A lone tyrosine, at the start of a helix and just past a short loop, marked the binding site on this target, an RNA polymerase sigma factor 70 region 4 type 2 domain-containing protein from Brevundimonas sp. The binder was an antibody Fv.

Target sequence: MTTPKSRPKRRRARSSADVLKAAILRLPTNLRDVFVLHRFGGLTYGEIGSHLGIAPDAAEAAFATALARLARTVRICEE

Starting design: VH: QVQLQESGPGLVKPSETLSLTCTVSGFSLTSYPMHWVRQAPGKGLEWLGVIIFGGRTFYNTPFTSRLTISVDTSKNQFSLKLSSVTAADTAVYYCARSERPVIIHWGQGTLVTVSS VL: EIVLTQSPDFQSVTPKEKVTITCRASQSVSKSLHWYQQKPDQSPKLLIKHASESVSGIPSRFSGSGSGTDFTLTINSLEAEDAATYYCQQNWEASVTFGQGTKLEIK

In silico complex, binder last:
């Protein structure tokens, strides 16, 4: 859910929260699933691993990758 | 305020089923992983299991045949049942909630004694 | 099962001293290692999360370090109220384990 900044049609300034939500939705499915389960679901990497059929270290790596992508996206959009 | 309170009988006879209830307030049970942890007198902490969203459970291996953890959202309660108890199951039982995903909130604990 | 072995089992310490407690995991737990304090007849209290992250409301004299298999809890200047048993705990796997505990007493 995003809109272009500073244009007249159905436009509102994108907050950091709107940018983050859009960035999460655009993550590749494997990264998004891990990010959502850990950050919002409160699952450990072991629990995520059991849920998704991956090892805990794969879940940890996917979460770190998701965080890095989200941080870059938010920083770029704020510039 | 997050509050957790264990309740149940203080005394259980050998071979019977230990049943405990944790009553919660200040949050939705279905939104956070909920744990049971016990501590035998003079001993360390022993994790029993967790129930996470969707009702999925993970049990400590020695307890998989005897332990059931369940949720009753209409009463804001989650429960522990441990079957076929012996004196070795005498302990203080804690309920606990984790978030992000660290166990942070603990109940006060309730002592259960298994004795004939 | 991931076994956590703490050292020492027991230590008698003088106030103001620096205290170090170690926790060794039987396999890597990355930074999924947490420290708890338990005073007599009380529930455990979280001190340090994710190996080294501070917890709101916990005195700054408590710090943690390590990753993988070797972890340390440090109490930089011991206070009398720090007499308690300390536990490390891992949640790297779905099956959580605790260390056996380290009891600190004040001389």
């Amino acid at each position: 859910m995003t809109t272009p900044k500073s244009r007249p049609k159905r436009r509102r300034a994108r907050s950091s929260a709107d940018v983050l939500k859009a960035a999460i939705l655009r993550l590749p499915t494997n990264l998004r699933d891990v990010f959502v389960l850990h950050r919002f679901g409160g699952l450990t990497y072991g629990e995520i691993g059991s849920h998704l059929g991956i090892a805990p270290d794969a879940a940890e790596a996917a979460f770190a990758t998701a965080l890095a992508r989200l941080a870059r996206t938010v920083r770029i959009c704020e510039e | 305020q997050v509050q957790l309170q264990e309740s149940g009988p203080g005394l259980v006879k050998p071979s019977e089923t230990l049943s405990l209830t944790c009553t919660v307030s200040g949050f939705s049970l279905t939104s956070y992983p909920m744990h049971w942890v016990r501590q035998a007198p003079g001993k360390g902490l022993e994790w029993l299991g967790v129930i996470i969203f969707g009702g999925r459970t993970f049990y400590n291996t020695p307890f998989t045949s005897r332990l059931t953890i369940s949720v009753d959202t209409s009463k804001n309660q989650f429960s522990l049942k441990l079957s076929s108890v012996t004196a070795a199951d005498t302990a203080v039982y804690y309920c606990a909630r984790s978030e992000r995903p660290v166990i942070i909130h603990w109940g006060q604990g309730t002592l259960v004694t298994v004795s004939s | 099962e991931i076994v956590l072995t703490q050292s020492p089992d027991f230590q008698s310490v003088t106030p103001k001293e620096k205290v170090t407690i170690t926790c060794r995991a039987s396999q890597s737990v990355s930074k999924s290692l947490h420290w708890y304090q338990q005073k007599p007849d009380q529930s455990p209290k979280l001190l340090i999360k994710h190996a080294s992250e501070s917890v709101s409301g916990i005195p700054s004299r408590f710090s943690g370090s390590g990753s993988g298999t070797d972890f340390t809890l440090t109490i930089n200047s011991l206070e009398a109220e720090d007499a308690a048993t300390y536990y490390c705990q891992q949640n790297w796997e779905a099956s959580v384990t605790f260390g056996q505990g380290t009891k600190l007493e004040i001389k």

Every structure here was computed, and the effect of each replacement was inferred from the modelled interface rather than measured. Binder residues carry H: or L: for the heavy or light chain and are numbered sequentially along each chain. Residues without a prefix, such as H38 and L43, are the target's. Each step modified the template, meaning the best design up to that point.

In the starting model, CDR-H3 lay over H38 and the loop formed by G42, L43 and T44, while CDR-H2 met L37, L43, E47 and S50. CDR-L3 covered T44 through E47, including the tyrosine Y45, and reached P56, D57 and E60. From CDR-L1, L:S30 hydrogen-bonded to E60.

## Step 1: L:W92->F

The tryptophan L:W92 in CDR-L3 rested against Y45, P56, D57 and E60, and its backbone hydrogen-bonded to that of G46. Replacing it with phenylalanine was predicted to be deleterious, so the template was unchanged. The variant could not be placed reliably on the target. A smaller ring probably covered less of this broad patch.

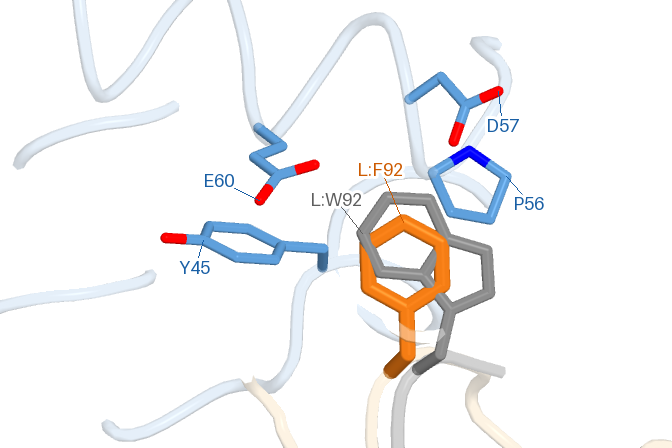
L:W92->F beside Y45, P56, D57 and E60, with the old side chain in gray, the new one in orange and target residues in blue. These views use one predicted model apiece and draw its polar contacts as dashes; only those that persist from model to model count as bonds in the text.

## Step 2: L:A94->S and L:V96->Q

Two CDR-L3 residues became polar together: L:A94, which lay against E47, and L:V96, which had no consistent target contact. The pair was predicted to be beneficial and entered the template.

L:S94 stayed against E47, L:Q96 grazed T44 and E47, and H:P33 gained contact with G42. Polar side chains may have suited the hydroxyl and carboxylate here better than hydrocarbon did, although neither replacement could be credited alone.

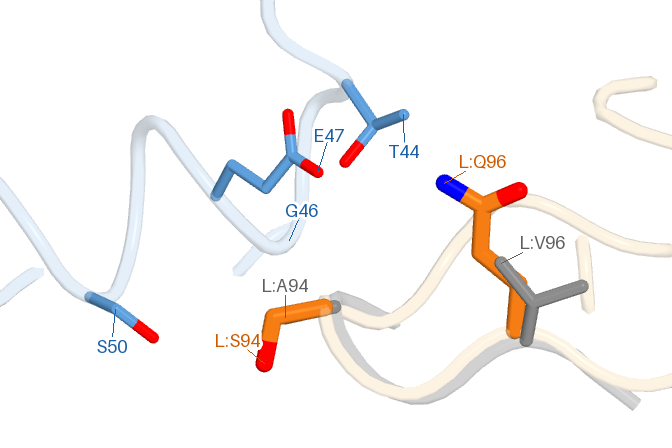
L:A94->S and L:V96->Q with target residues T44, G46, E47 and S50.

## Step 3: L:N91->L

Leucine replaced L:N91, a CDR-L3 asparagine that sat against T44. The prediction was strongly deleterious, and asparagine stayed. No dependable binding arrangement emerged. Leucine is similar in size but has no hydrogen-bonding side chain, so polarity may have mattered, either beside T44 or within the antibody loop.

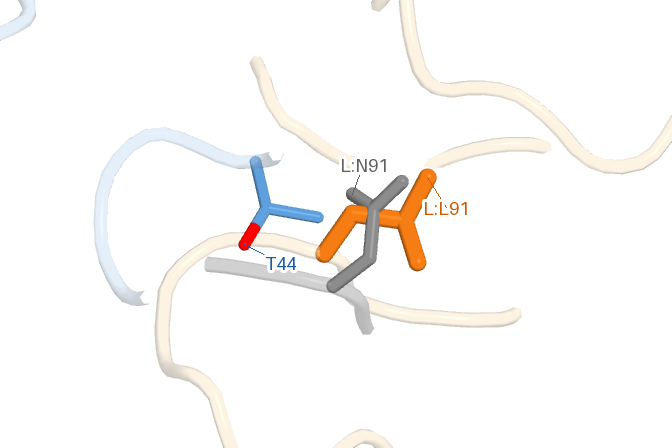
L:N91->L next to target residue T44.

## Step 4: H:P101->I

In CDR-H3, H:P101 pressed against H38, G42, L43 and T44. Isoleucine in its place was predicted to be strongly deleterious and was discarded. The model gave no trustworthy complex to inspect. One possibility was that a side chain branching right beside the backbone fitted poorly so close to the target's loop.

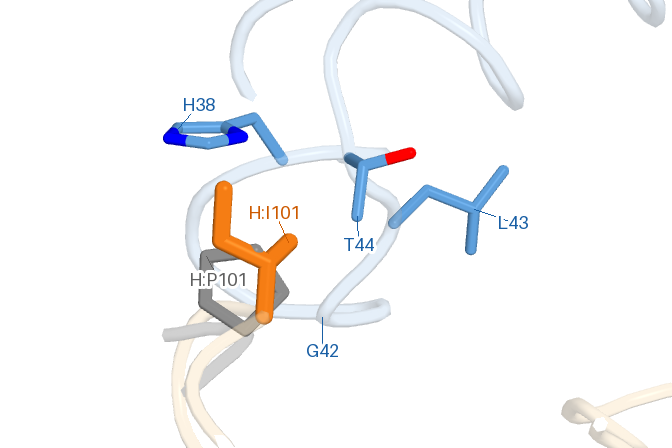
H:P101->I laid onto the earlier design's pose, with H38, G42, L43 and T44.

## Step 5: L:S32->Y

The small CDR-L1 residue L:S32, which only brushed Y45, was enlarged to tyrosine. This was predicted to be highly deleterious, and the template kept serine. The variant's position on the target was uncertain, but there may simply have been too little room for another ring beside Y45.

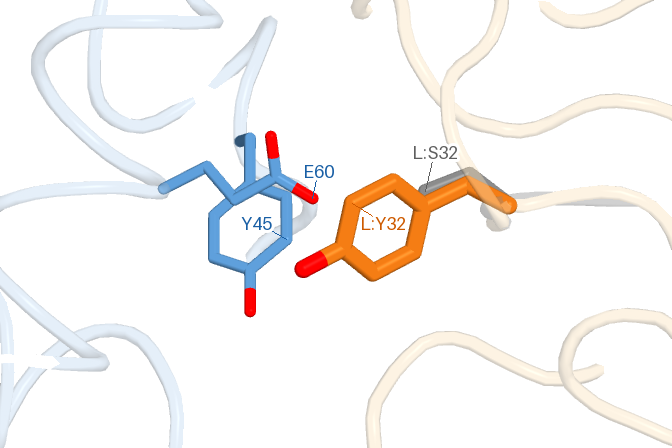
L:S32->Y superimposed on the earlier design's pose, near Y45 and E60.

## Step 6: H:R100->W

H:R100 in CDR-H3 lay against R39, bringing two positive charges close together. Tryptophan removed the binder's charge and added a large, rigid ring. Its predicted effect was strongly deleterious, so it was not retained. No reliable complex was obtained. Any relief from repulsion was perhaps outweighed by the difficulty of fitting an indole where a flexible chain had been.

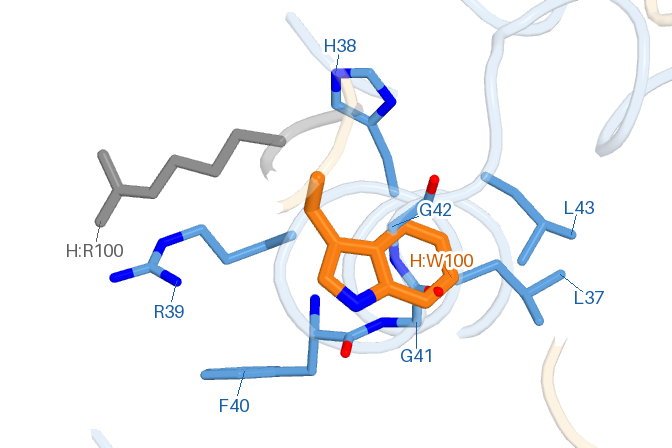
H:R100->W laid onto the earlier design's pose, alongside the target stretch from L37 to L43.

## Step 7: H:S98->R

Arginine replaced H:S98, a CDR-H3 serine with no persistent contact to the target. The replacement was predicted to be strongly beneficial and was carried forward.

H:R98 formed a salt bridge with E47 and a hydrogen bond to the backbone of G42. Meanwhile, H:P33 lost its contact with G42, and H:P101 eased away from L43. The long, positive side chain apparently reached polar partners that serine could not, more than making up for the lost packing.

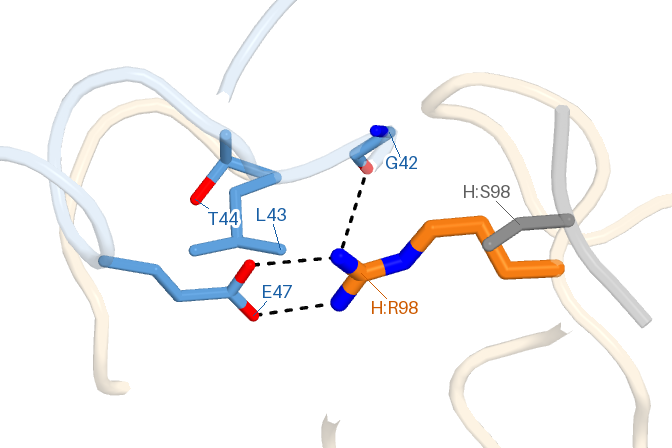
H:S98->R with target residues G42, L43, T44 and E47.

## Step 8: H:F53->H

The ring of H:F53 in CDR-H2 rested on G41 and L43. Exchanging it for histidine was predicted to be neutral, and phenylalanine remained in the template. H:H53 still met G41 and hydrogen-bonded to its backbone, but no longer packed against L43. The polar gain and the hydrophobic loss may have roughly cancelled.

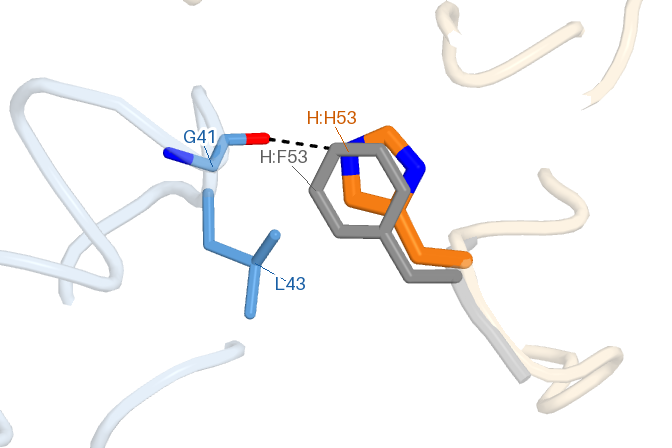
H:F53->H beside target residues G41 and L43.

## Step 9: H:R100->T and L:E93->D

In this template, H:R100 only skimmed R39, F40 and G42, while L:E93 in CDR-L3 lightly touched T44 and G46. Shortening them to threonine and aspartate, respectively, had a neutral predicted effect, and neither was adopted. H:T100 grazed H38, R39 and G42, and L:D93 kept the glutamate's faint contacts. Both side chains seemed peripheral, though opposing effects could not be excluded.

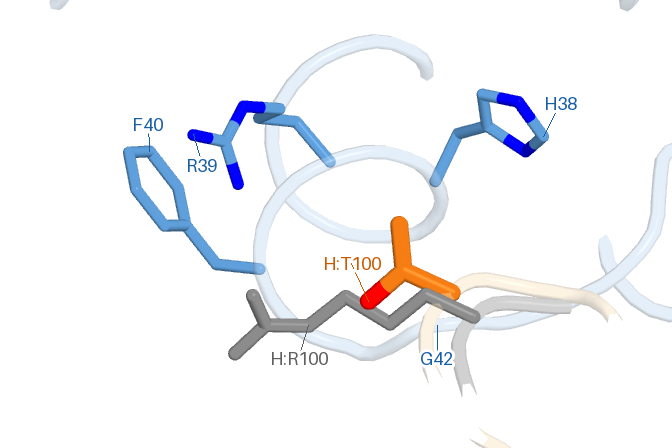
H:R100->T with target residues H38, R39, F40 and G42.

## Step 10: H:R100->A

Here H:R100 alone, with its marginal contacts to R39, F40 and G42, was cut back to alanine. The change was predicted to be neutral, leaving the template as it was. H:A100 made only a glancing contact with G42. Arginine therefore appeared to offer little net benefit, and the trouble with tryptophan more likely came from its bulk than from the lost charge.

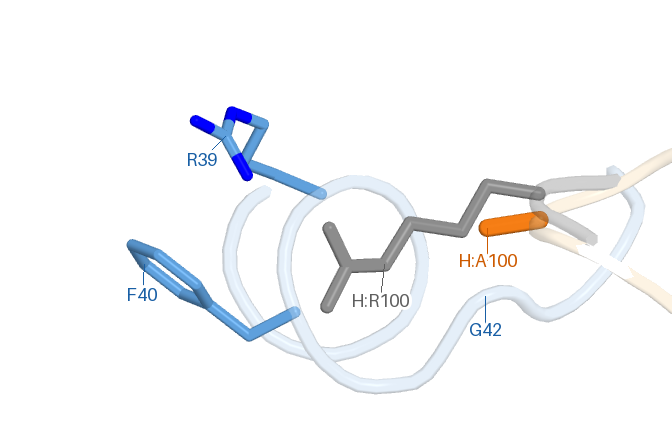
H:R100->A near target residues R39, F40 and G42.

## Step 11: H:P101->Y

By now H:P101 was only loosely in touch with H38, G42, L43 and T44. Tyrosine at this position was predicted to be beneficial and became part of the template.

H:Y101 packed against H38, G42 and L43 and hydrogen-bonded to the backbone of H38. A flat ring with a polar tip plausibly suited the exposed backbone where the helix gave way to the loop. Set beside the isoleucine result, this suggested that shape and hydrogen bonding mattered more than size alone.

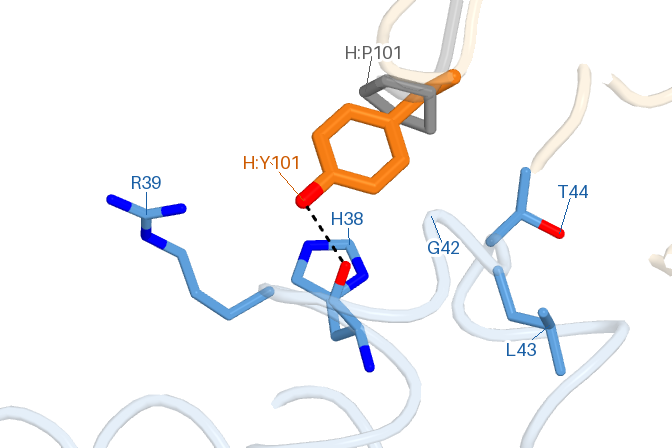
H:P101->Y among target residues H38, R39, G42, L43 and T44.

## Step 12: H:R98->A

Alanine replaced H:R98, the salt-bridge partner of E47. A strongly deleterious effect was predicted, and arginine was kept. The truncated variant had no well-defined placement on the target. Like the original serine, alanine was short and uncharged, which supported the view that reaching E47 helped anchor the interface.

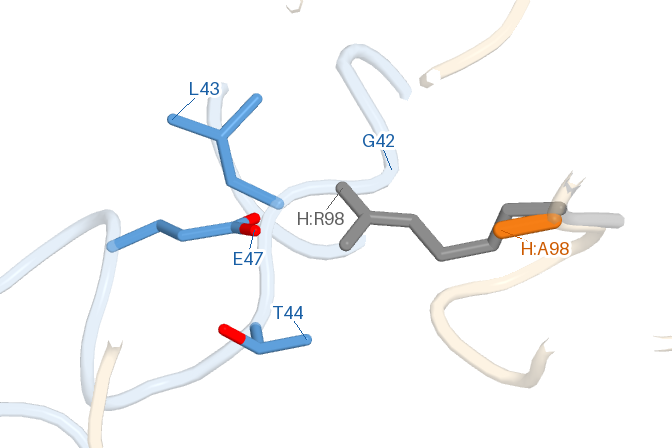
H:R98->A overlaid on the earlier design's pose, with G42, L43, T44 and E47.

## Step 13: H:F53->H

With H:Y101 now present, histidine was again substituted for H:F53, which still lay on G41 and L43. The prediction was once more neutral, and the template did not change. As before, histidine contacted G41 and bonded to its backbone while giving up L43. The apparent trade seemed unaffected by the tyrosine in CDR-H3.

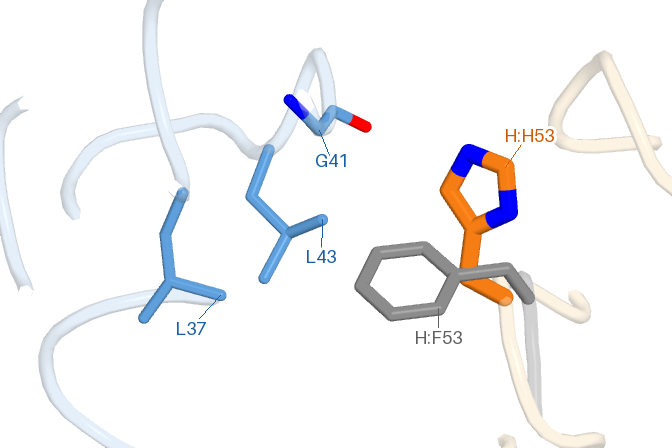
H:F53->H with target residues L37, G41 and L43.

## Step 14: L:W92->Q

L:W92 still spanned Y45, P56, D57 and E60, with its backbone bonded to G46. Glutamine, flexible and polar, was predicted to be deleterious there and was not taken up.

L:Q92 preserved the backbone bond and made hydrogen bonds to D57 and E60. However, the ring's packing was gone, as was that of L:S94 against E47. Surface hydrogen bonds compete with water, and these probably could not repay the loss.

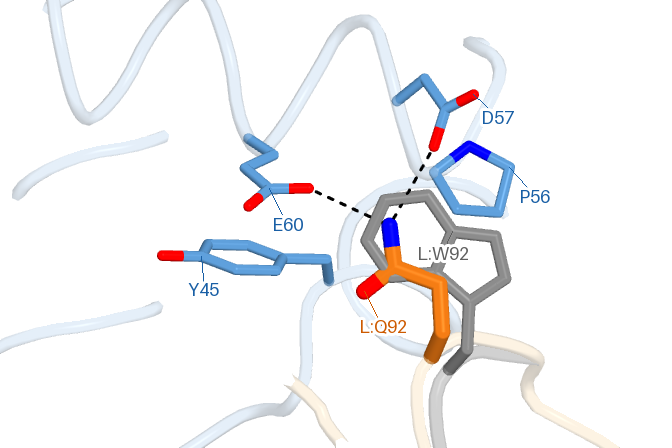
L:W92->Q beside target residues Y45, P56, D57 and E60.

## Step 15: L:W92->H

Histidine next replaced the same tryptophan on the patch formed by Y45, P56, D57 and E60. It too was predicted to be deleterious, so L:W92 remained.

L:H92 held the backbone bond to G46, leaned on P56 and hydrogen-bonded to D57. It no longer packed against Y45 or E60, and L:S94 again lost its packing with E47. Together, phenylalanine, glutamine and histidine suggested that the patch needed the full breadth of an indole.

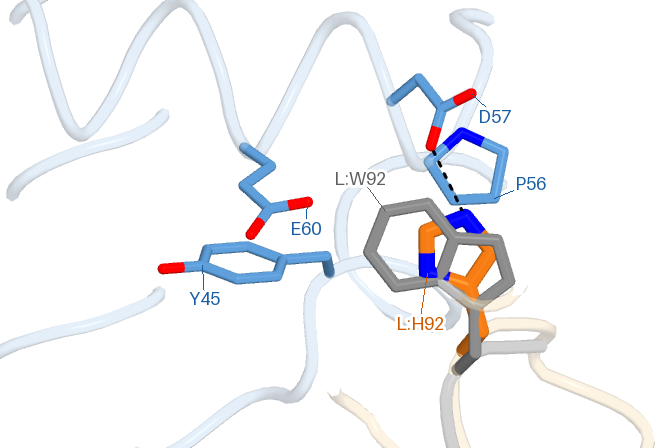
L:W92->H with target residues Y45, P56, D57 and E60.

## Step 16: H:R56->I

H:R56 in CDR-H2, which made only light contact with S50 and H51, was changed to isoleucine. The predicted effect was deleterious, and the replacement was dropped. H:I56 just grazed H51. Such faint contacts did not explain the result.

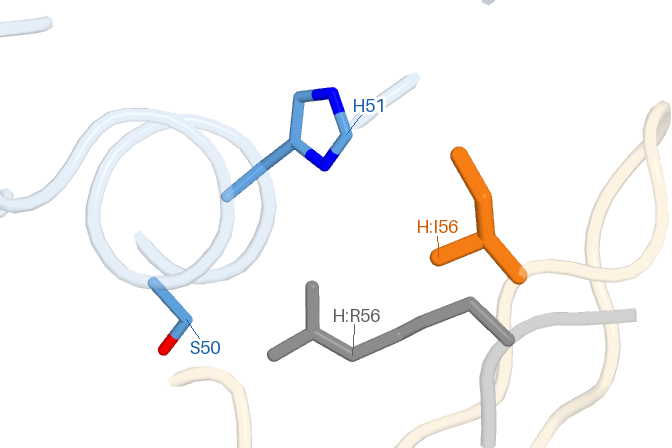
H:R56->I near target residues S50 and H51.

## Step 17: H:R98->K and L:E93->Y

Lysine replaced H:R98, which was paired with E47, and tyrosine replaced L:E93, which brushed G46. Together they were predicted to be strongly deleterious, and neither was kept. The complex could not be modelled with confidence. Lysine may have lacked the reach and hydrogen-bond geometry of arginine, or tyrosine may have crowded CDR-L3, but the two effects could not be separated.

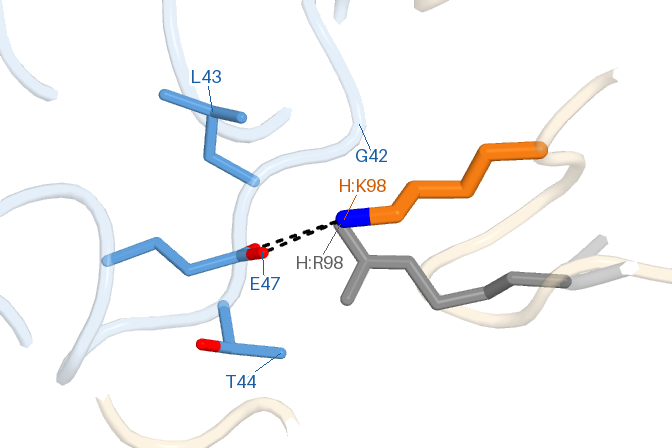
H:R98->K laid onto the earlier design's pose, with G42, L43, T44 and E47.

## The resulting design

The best design was the template established in step 11, carrying L:A94->S, L:V96->Q, H:S98->R and H:P101->Y. Its interface was modelled with confidence and was predicted to be far better than that of the starting design.

Final sequences: VH: QVQLQESGPGLVKPSETLSLTCTVSGFSLTSYPMHWVRQAPGKGLEWLGVIIFGGRTFYNTPFTSRLTISVDTSKNQFSLKLSSVTAADTAVYYCARRERYVIIHWGQGTLVTVSS VL: EIVLTQSPDFQSVTPKEKVTITCRASQSVSKSLHWYQQKPDQSPKLLIKHASESVSGIPSRFSGSGSGTDFTLTINSLEAEDAATYYCQQNWESSQTFGQGTKLEIK

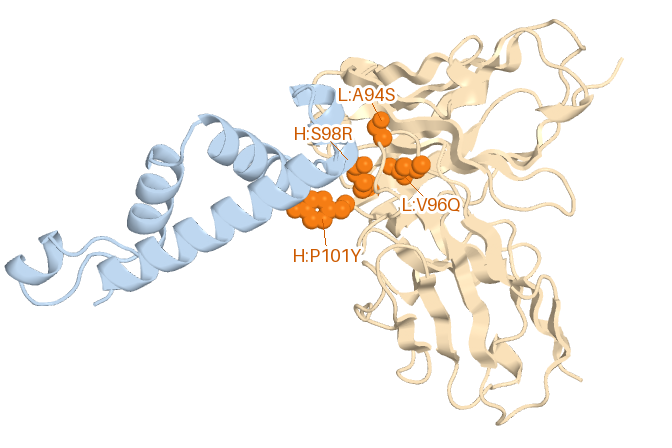
The whole final complex, with the target in pale blue, the binder in pale orange and the side chains that differ from the start as orange spheres.

## What the target wanted

The predictions favored an interface carried by three side chains. Arginine at H:98 supplied a long, positive partner for E47. Tyrosine at H:101 laid a ring against H38, G42 and L43 and bonded to the target's backbone. Tryptophan at L:92 covered Y45, P56, D57 and E60, where broad packing was preferred to added hydrogen bonds despite the acidic residues.

Around these, the predictions favored polar residues near T44 and E47: asparagine at L:91, and the jointly introduced L:S94 and L:Q96, with L:S94 also bonding to S50 in the final model. H:I52 on L43, H:F58 on E47 and S50, and L:S30 at E60 completed the interface but were never varied. There was latitude at H:53, which accepted phenylalanine or histidine, and at H:100, where alanine served about as well as arginine.

The computed outcomes argued against shortening H:R98, shrinking L:W92, or putting bulky rings at L:32 or H:100. They also disfavored the branched hydrophobic residues tried at L:91, H:56 and H:101. A faint contact in the model was no assurance that a position was free to change.